The starting design was an antibody Fv set against an S24 family peptidase from Snodgrassella. None of these binders was made or tested; all structures and binding effects are predictions.

Target sequence: MVEISEEWVRKNIGNDYKNTFIITATDDSMYPTFSNGDLLFVNVAIKCHRGDGVYLIATPKSLLVKRIQATICGDLKIISDNKNYAQETISPAKLKSIHIYGKIEAAFAFKTM

Starting design: VH: EVQLQQSGPELEKPGASVKISCMASGYTFNFYLMNWVKQSNGKSLEWIGNILPGAGLIRYNQKFKDKATLTVDKSSSTAYMQLKSLTSEDSAVYYCARGEDMDLVYSAMAYWGQGTSVTVSS VL: DIVMTQSPATLSVTPGDRVSLSCRASQSISKYLHWYQQKSHESPRLLIKYASESVIPSRFSGSGSGSDFTLSINSVEPEDVGVYYCQNGYDLLTTFGSGTKLEIK

Predicted starting complex, target first:
């Protein structure tokens, strides 16, 4: 287990560290932003789209970590940073089918030597 | 209907371990926090921790960090709590409880299992 | 940790009485306070969420915000006998009060 101090979290993630939790990335869909096995720091107090960024979400089928970007027309793009993955635009009618658990604030990468 | 069915009563000796199960039905198991709560005969309720099965997010009350281990089996929609190095102070009723909504903060515990009694002989 | 203090520990009442149960947080928890009822040999049941949002249509109402919260029972019935707990829902590491036992004289 990797232990990370409160001071490191506060300095690198900010004052909302008490709401910040760690999950492990489970696929390569966000490569090169982060890789399978990387530690992701999720701010669970952010429960809505609060600007473009990477979020932990639930769709009807599964939990995913994806980039969410608003369009000028008010739609949301659900983006895999890995170009080998399809991207999806969610219409206003489908926005209620997406639940935001939190925002990914940081990633901690492991490099295998 | 949301239902949480816990495993039956446990009688154990000091130093042993016990694993309590909570089988969930009537909702999407992976999407909701499952909480664990201890109730001592003194009527006190203590939150032990929770787990979000779909993301493997696990949180512990510091008091129970070295006592309890939370796991899930997603294929059977079952949450588990293991208590190790049992002492008489671990004798209590243990509940699993699901959050009211899919949020990971501020949420109330709306659905409770029937409780599992653990008795540690002195 | 945020300490939740409930008073009184025991409240003995006559059916039909209007009663109030107190819960105090050691620091502000905004509106994120939940109330539970536990009858003898039963699991806790959620009564009130977010200080004042009733879950069960009933004689129960909740009020307060910040650090001082109240559960009110409009007209106590014999079925209301049990222990009432408040819960801090503000912290990720949630805490419960010690409970108020409601008895009928």

Binder residues are marked HC (heavy chain) or LC (light chain) and numbered sequentially along each chain; residues without a prefix belong to the target.

The heavy chain supplied most of the interface. HC L52, HC L57 and HC R59 of CDR-H2 covered a hydrophobic strand surface formed by F21, I23, L63 and Y101, with HC F31 alongside. CDR-H3 reached V44, H99 and Y101, and its HC D103 formed a salt bridge with K47. LC L92 rested against N19, F21 and V44.

## Candidate 1

HC R59Q, HC L104I, HC Y106L and LC Y90E came together. The arginine had rested on F21 and the leucine on V44 and Y101, while the tyrosines grazed K47 and K18, respectively. With these changes, the binder was expected to bind much less tightly. No reliable pose emerged, so neither a lost contact nor a single change could be blamed.

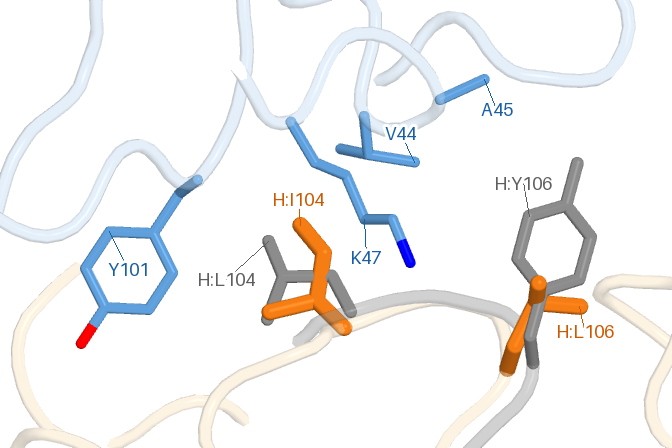
HC L104I and HC Y106L are laid onto the earlier pose near V44, K47 and Y101, with old side chains gray, new ones orange and target residues blue. These views use one predicted model apiece and draw its polar contacts as dashes; some don't hold up in repeat predictions, and the text doesn't count them.

## Candidate 2

HC I58G removed a CDR-H2 side chain that had no consistent target contact. The candidate was predicted to outperform the starting design and became the current lead. The glycine formed a backbone-to-backbone hydrogen bond with I22. HC L33 and HC L52 gained F21 and HC A55 gained I23, though HC F31 left A58. Glycine's flexibility probably let the loop settle against the target strand.

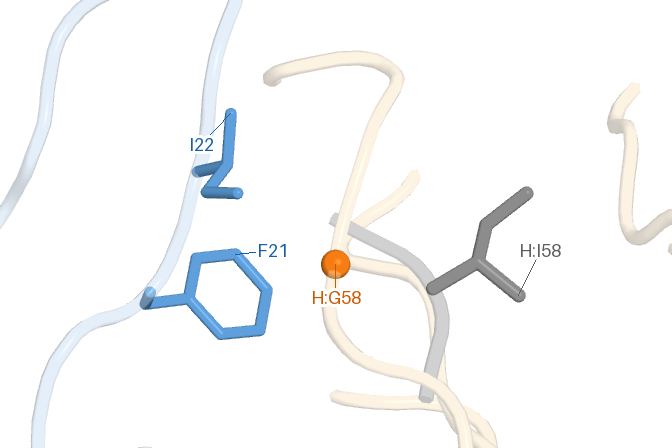
HC I58G is shown beside F21 and I22.

## Candidate 3

LC Y90D replaced a CDR-L3 tyrosine that had no lasting contact in the current lead. Predicted binding was severely impaired. The aspartate made no steady contact either, but hydrogen bonds vanished elsewhere, including HC G58 to I22 and HC D103 to H99. The tyrosine may have supported the binding loops from within the antibody.

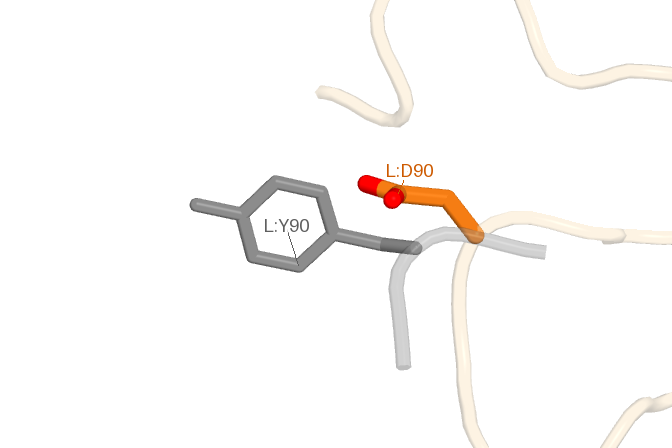
LC Y90D is shown with no target residue close enough to draw.

## Candidate 4

LC L92F enlarged a CDR-L3 leucine that lay against N19, T20, F21 and V44 and shared a backbone hydrogen bond with K18. With this change, the binder was expected to bind far less tightly. It could not be placed with confidence. The ring may have been too bulky for the leucine's site in this arrangement of the loops.

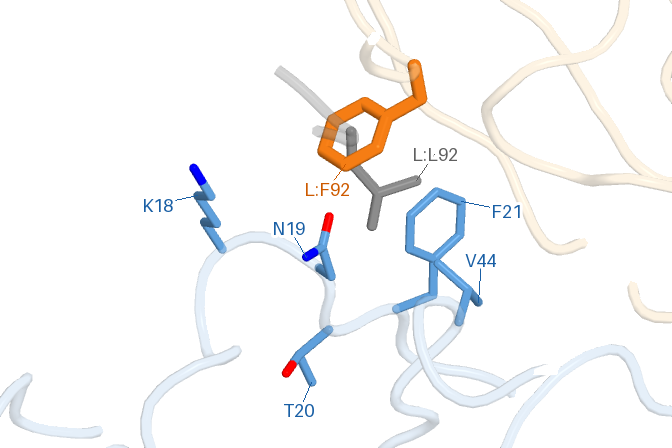
LC L92F is shown among K18, N19, T20, F21 and V44.

## Candidate 5

HC N50F put a ring at a CDR-H2 position that had only brushed F21. The candidate was predicted to underperform the current lead. The phenylalanine did pack against F21, as did HC L57, but HC L33 and HC L52 lost that residue and HC A55 lost I23. The new contact seemed to come at the expense of existing packing.

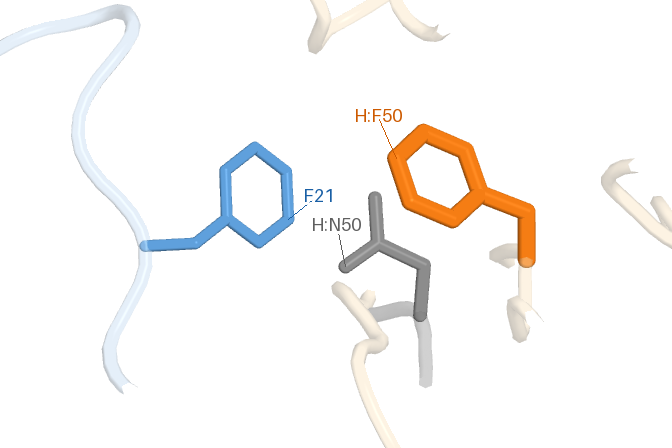
HC N50F is shown next to F21.

## Candidate 6

This candidate combined HC F31L, HC L57H, HC G99Q and LC L92F. HC F31 had touched P60, S62 and L63, HC L57 had touched I22, and HC G99 had no regular partner. LC L92 had engaged K18 through F21 and V44. Predicted binding improved, and all four changes passed into the current lead.

HC H57 packed against I23 and T24 and hydrogen-bonded to both the backbone and side chain of T24, which a leucine side chain cannot do. HC L31 kept S62 and a backbone hydrogen bond to Y101, while HC T28 and HC N30 reached K61. LC F92 lay on Y17, and HC Q99 made no steady contact. The new interactions apparently outweighed losses that included the HC G58 bond to I22. No change could take sole credit, but LC L92F, harmful alone, was acceptable in this company.

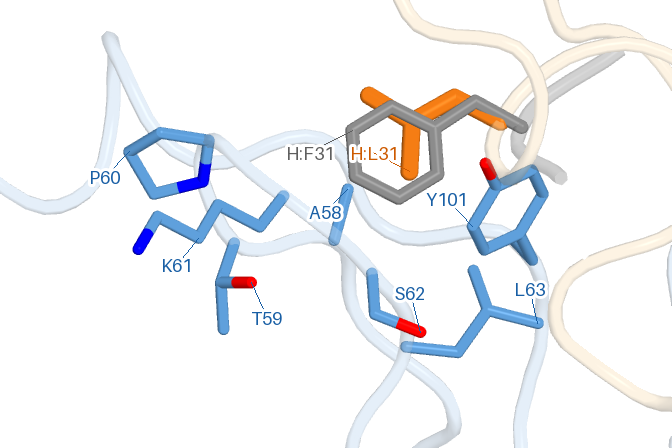
HC F31L is shown with the stretch from A58 to L63 and with Y101.

## Candidate 7

HC L31F was joined by HC M102E, HC D103S and HC Y106D in CDR-H3. The leucine had contacted S62 and Y101, the methionine H99 and Y101, and the aspartate K47; the tyrosine skimmed N19 and K47. With this set, the binder was expected to bind much more weakly. No dependable pose was found. Removing the salt bridge and putting charge at a packing position were both plausible causes.

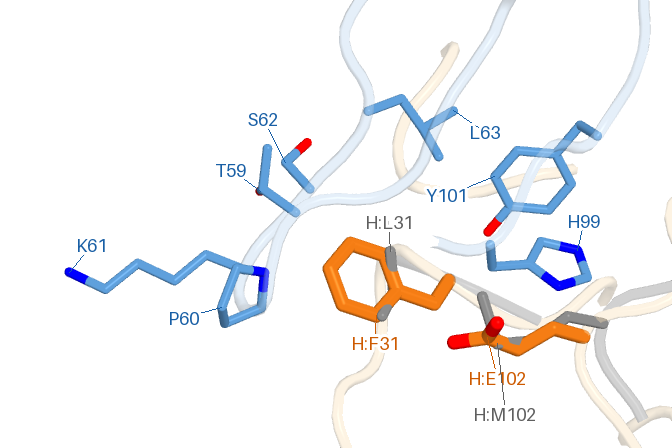
HC L31F and HC M102E are laid onto the earlier pose near S62, L63, H99 and Y101.

## Candidate 8

The changes were HC M102L, HC V105I, HC Y106Q and LC D91Q. The methionine had engaged H99 and Y101, the valine V44 and the aspartate K18, while the tyrosine lightly met N19 and K47. The set was computed to fall behind the current lead. HC L102 still touched H99 but lost Y101 and the backbone hydrogen bond. HC I105 kept V44, HC Q106 had no stable partner, and LC Q91 only grazed K18. Poorer contact at HC 102 or LC 91 may have been responsible.

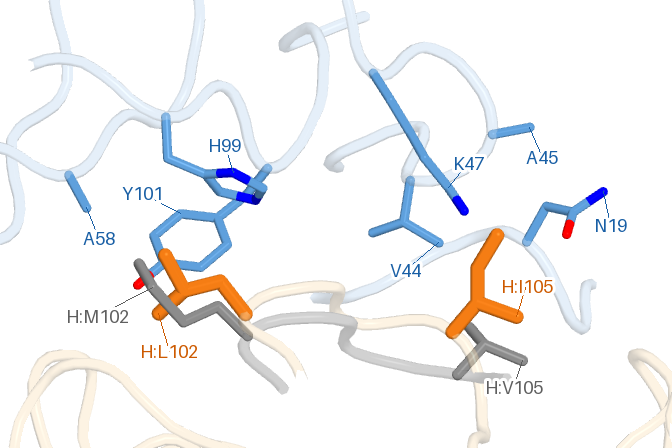
HC M102L and HC V105I are shown near V44, K47, H99 and Y101.

## Candidate 9

HC M102P altered only the methionine that packed against H99 and Y101 and bonded to H99 through its backbone. Modelled binding was greatly impaired. Proline retained Y101 but lost both interactions with H99, and HC N30 released K61. Its rigid ring and lack of an amide hydrogen probably suited this part of CDR-H3 poorly.

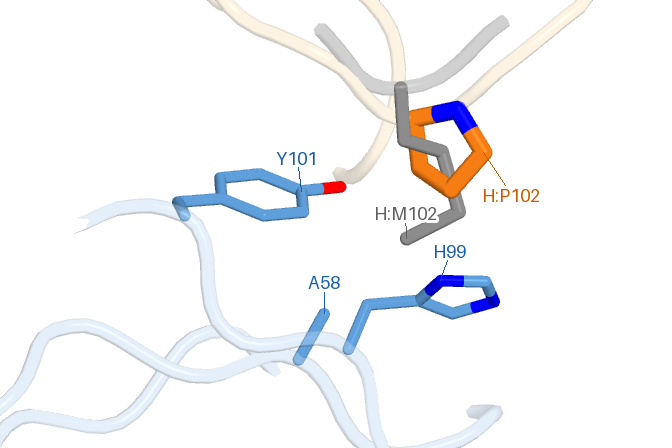
HC M102P is shown with A58, H99 and Y101.

## Candidate 10

HC T28S trimmed a methyl group from a CDR-H1 threonine that leaned on K61. With serine, the binder was expected to bind about as tightly, and the change was not carried forward. A hydrogen bond to the P60 backbone replaced the K61 packing, apparently an even trade.

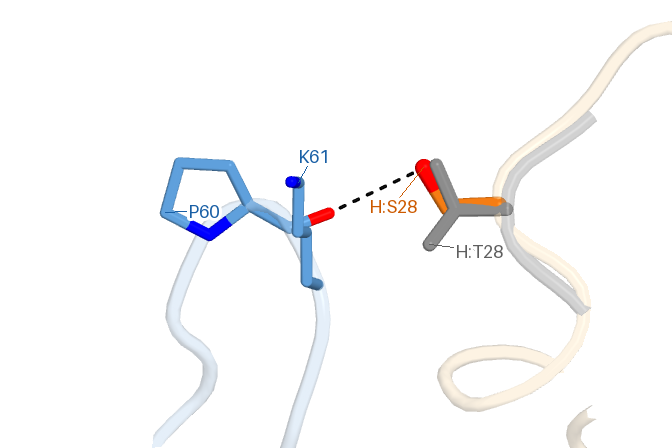
HC T28S is shown beside P60 and K61.

## Candidate 11

HC G54K added a long, charged side chain where CDR-H2 passed close to S62 and L63. The candidate was predicted to underperform the current lead by a wide margin. Lysine packed against L63, but HC T28 and HC N30 both lost K61. The added bulk may have pushed that target loop away from CDR-H1.

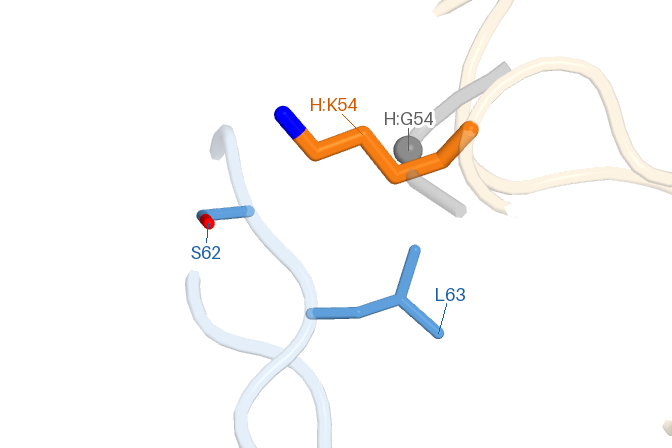
HC G54K is shown beside S62 and L63.

## Candidate 12

HC H57L restored leucine in place of the histidine that contacted I23 and hydrogen-bonded to T24. Predicted binding was sharply impaired. Leucine kept I23 but lost every interaction with T24, and LC F92 left Y17. This single reversion isolated the histidine's value to the current lead, which most likely came from its polar bonds.

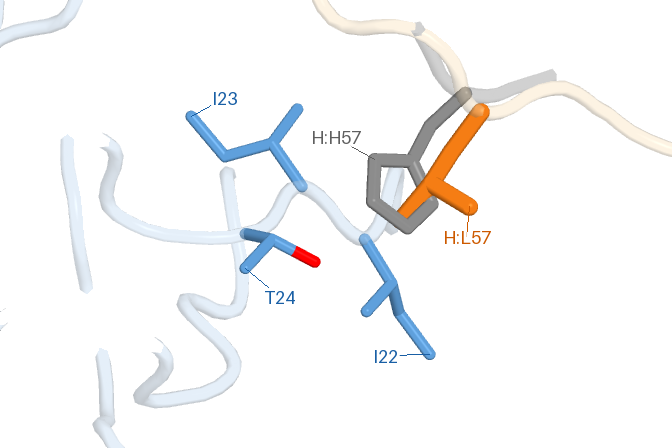
HC H57L is shown along I22, I23 and T24.

## Candidate 13

HC G54I placed a branched hydrophobic residue at the glycine that skirted S62 and L63. With isoleucine, the binder was expected to bind far less tightly. It packed against both residues, yet HC T28 and HC N30 again lost K61, and HC L31 lost S62. Since lysine had behaved similarly, size or backbone geometry was a likelier cause than charge.

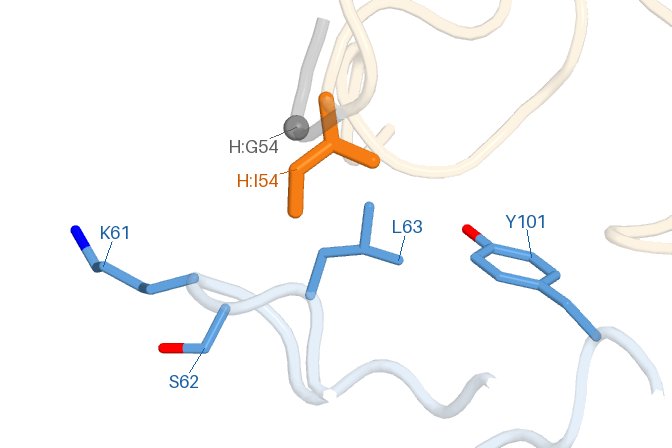
HC G54I is shown with K61, S62, L63 and Y101.

## Candidate 14

HC G54Y, HC R59Y, HC Y106V and LC F92L were combined. The arginine had packed against F21 and bonded to the K18 and T20 backbones, and the phenylalanine had touched Y17. The glycine had grazed S62 and L63, and the tyrosine N19 and K47. The set was computed to fall far short of the current lead.

The pose shifted. HC Y54 reached T26 and L63, HC Y59 kept T20 and F21 but lost K18, and HC V106 made no lasting contact. LC L92 moved to K18, N19, T20 and V44. CDR-H1 lost K61, as with the other replacements of HC G54, though the combination prevented assigning blame.

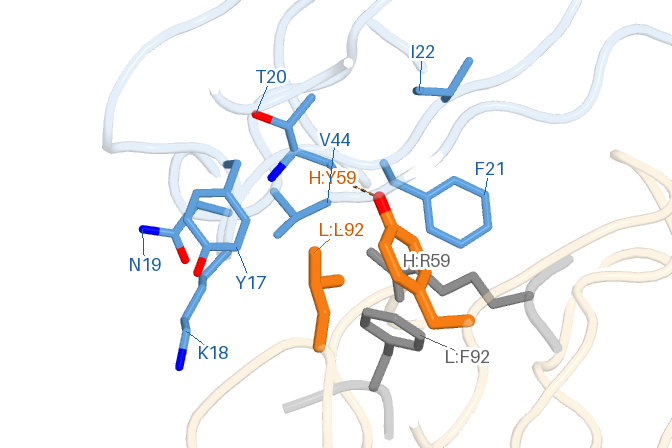
LC F92L and HC R59Y are shown with Y17 through I22 and V44.

## Candidate 15

LC F92W enlarged the ring resting on Y17. Predicted binding was essentially unchanged, and phenylalanine stayed. Tryptophan kept Y17 and added K18, suggesting that this edge of the interface had room for a larger aromatic but gained little from it.

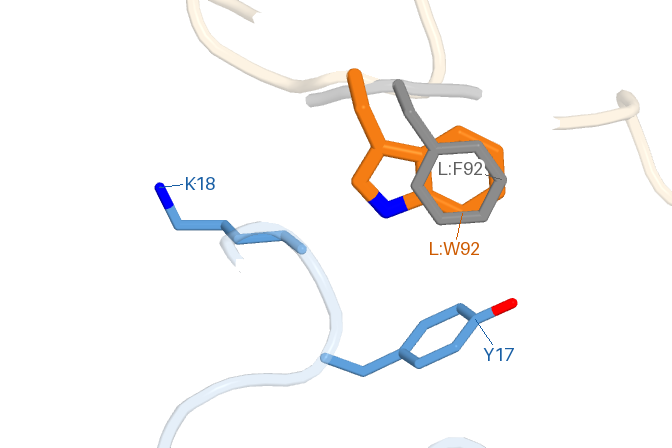
LC F92W is shown against Y17 and K18.

## Candidate 16

LC D91Q, now alone, neutralized the CDR-L3 aspartate lying against K18. With glutamine, the binder was expected to bind less tightly. The K18 contact persisted and CDR-H1 gained some contacts, but LC F92 lost Y17 and HC N30 lost K61. A negative charge near the lysine may have helped, although no salt bridge had been modelled there.

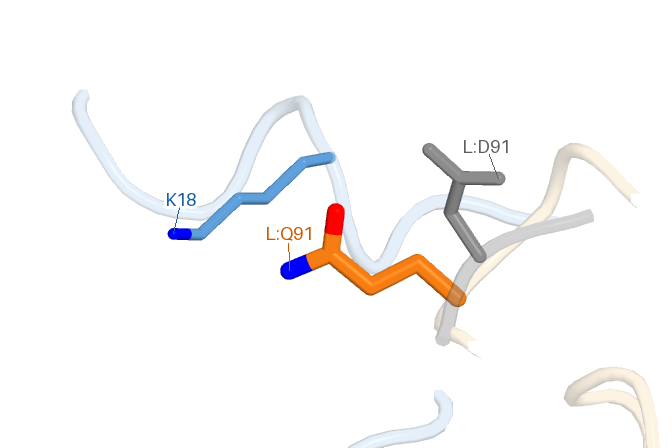
LC D91Q is shown beside K18.

## Candidate 17

LC D91I exchanged the same aspartate next to K18 for a hydrophobic residue. The candidate was predicted to underperform the current lead. Isoleucine had no consistent target contact, and the hydrogen bonds from HC N30 to K61 and HC M102 to H99 disappeared. As with glutamine, loss of the charge was a plausible explanation.

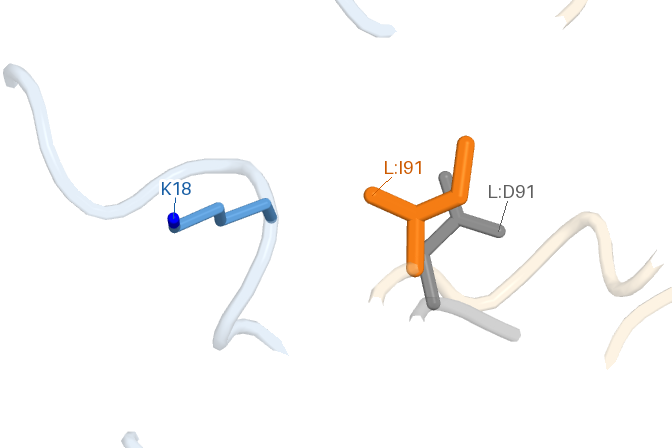
LC D91I is shown beside K18.

## Candidate 18

HC L104Y replaced the CDR-H3 leucine nestled among F21, V44 and Y101. Computed binding was heavily impaired. No trustworthy pose was available to explain why, but a larger ring with a polar tip probably fitted this hydrophobic site badly.

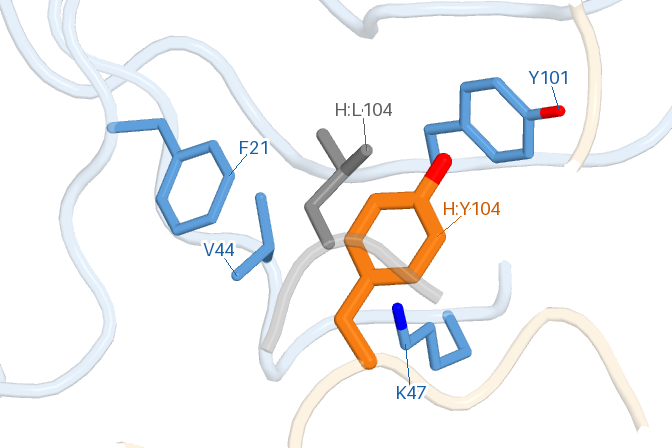
HC L104Y is shown among F21, V44, K47 and Y101.

## The resulting design

Candidate 6 was the best overall, carrying HC F31L, HC L57H, HC I58G, HC G99Q and LC L92F. It was predicted to bind far better than the starting design, with moderate confidence in its interface, which also included a framework salt bridge from HC K65 to E3.

Final design: VH: EVQLQQSGPELEKPGASVKISCMASGYTFNLYLMNWVKQSNGKSLEWIGNILPGAGHGRYNQKFKDKATLTVDKSSSTAYMQLKSLTSEDSAVYYCARQEDMDLVYSAMAYWGQGTSVTVSS VL: DIVMTQSPATLSVTPGDRVSLSCRASQSISKYLHWYQQKSHESPRLLIKYASESVIPSRFSGSGSGSDFTLSINSVEPEDVGVYYCQNGYDFLTTFGSGTKLEIK

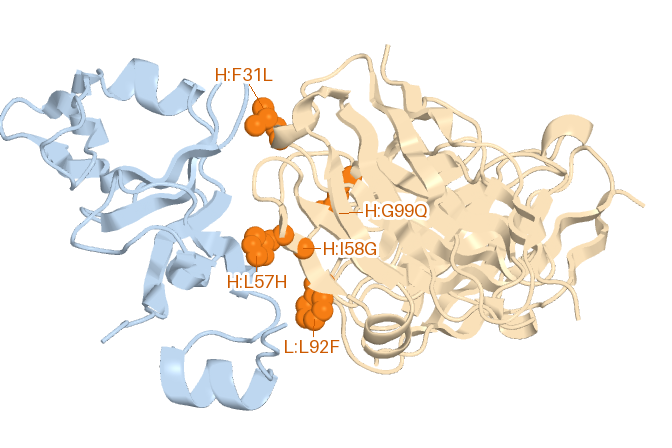
The final complex is shown with the target pale blue, the binder pale orange and side chains that differ from the start as orange spheres.

## What this target wants

The predictions favored aliphatic side chains over the hydrophobic surface of F21, V44, L63 and Y101, supplied by HC L33, HC L52, HC L104 and HC V105. Around that surface they favored histidine at HC 57 for hydrogen bonds to T24, methionine at HC 102 against H99 and Y101, and aspartate at LC 91 near K18. HC R59 and HC D103 provided further polar anchors, though neither was changed alone. Glycine was preferred at HC 54 and HC 58. HC 28 accepted serine or threonine, and LC 92 accepted phenylalanine or tryptophan once the other changes of candidate 6 were present.

The predictions disfavored bulk at HC 50 and HC 54, tyrosine at HC 104, proline at HC 102 and aspartate at LC 90. Many weaker candidates lost the hydrogen bond from HC N30 to K61, and several gained a local contact while giving up others. Any new contact is therefore best judged by how well the rest of the modelled interface survives it.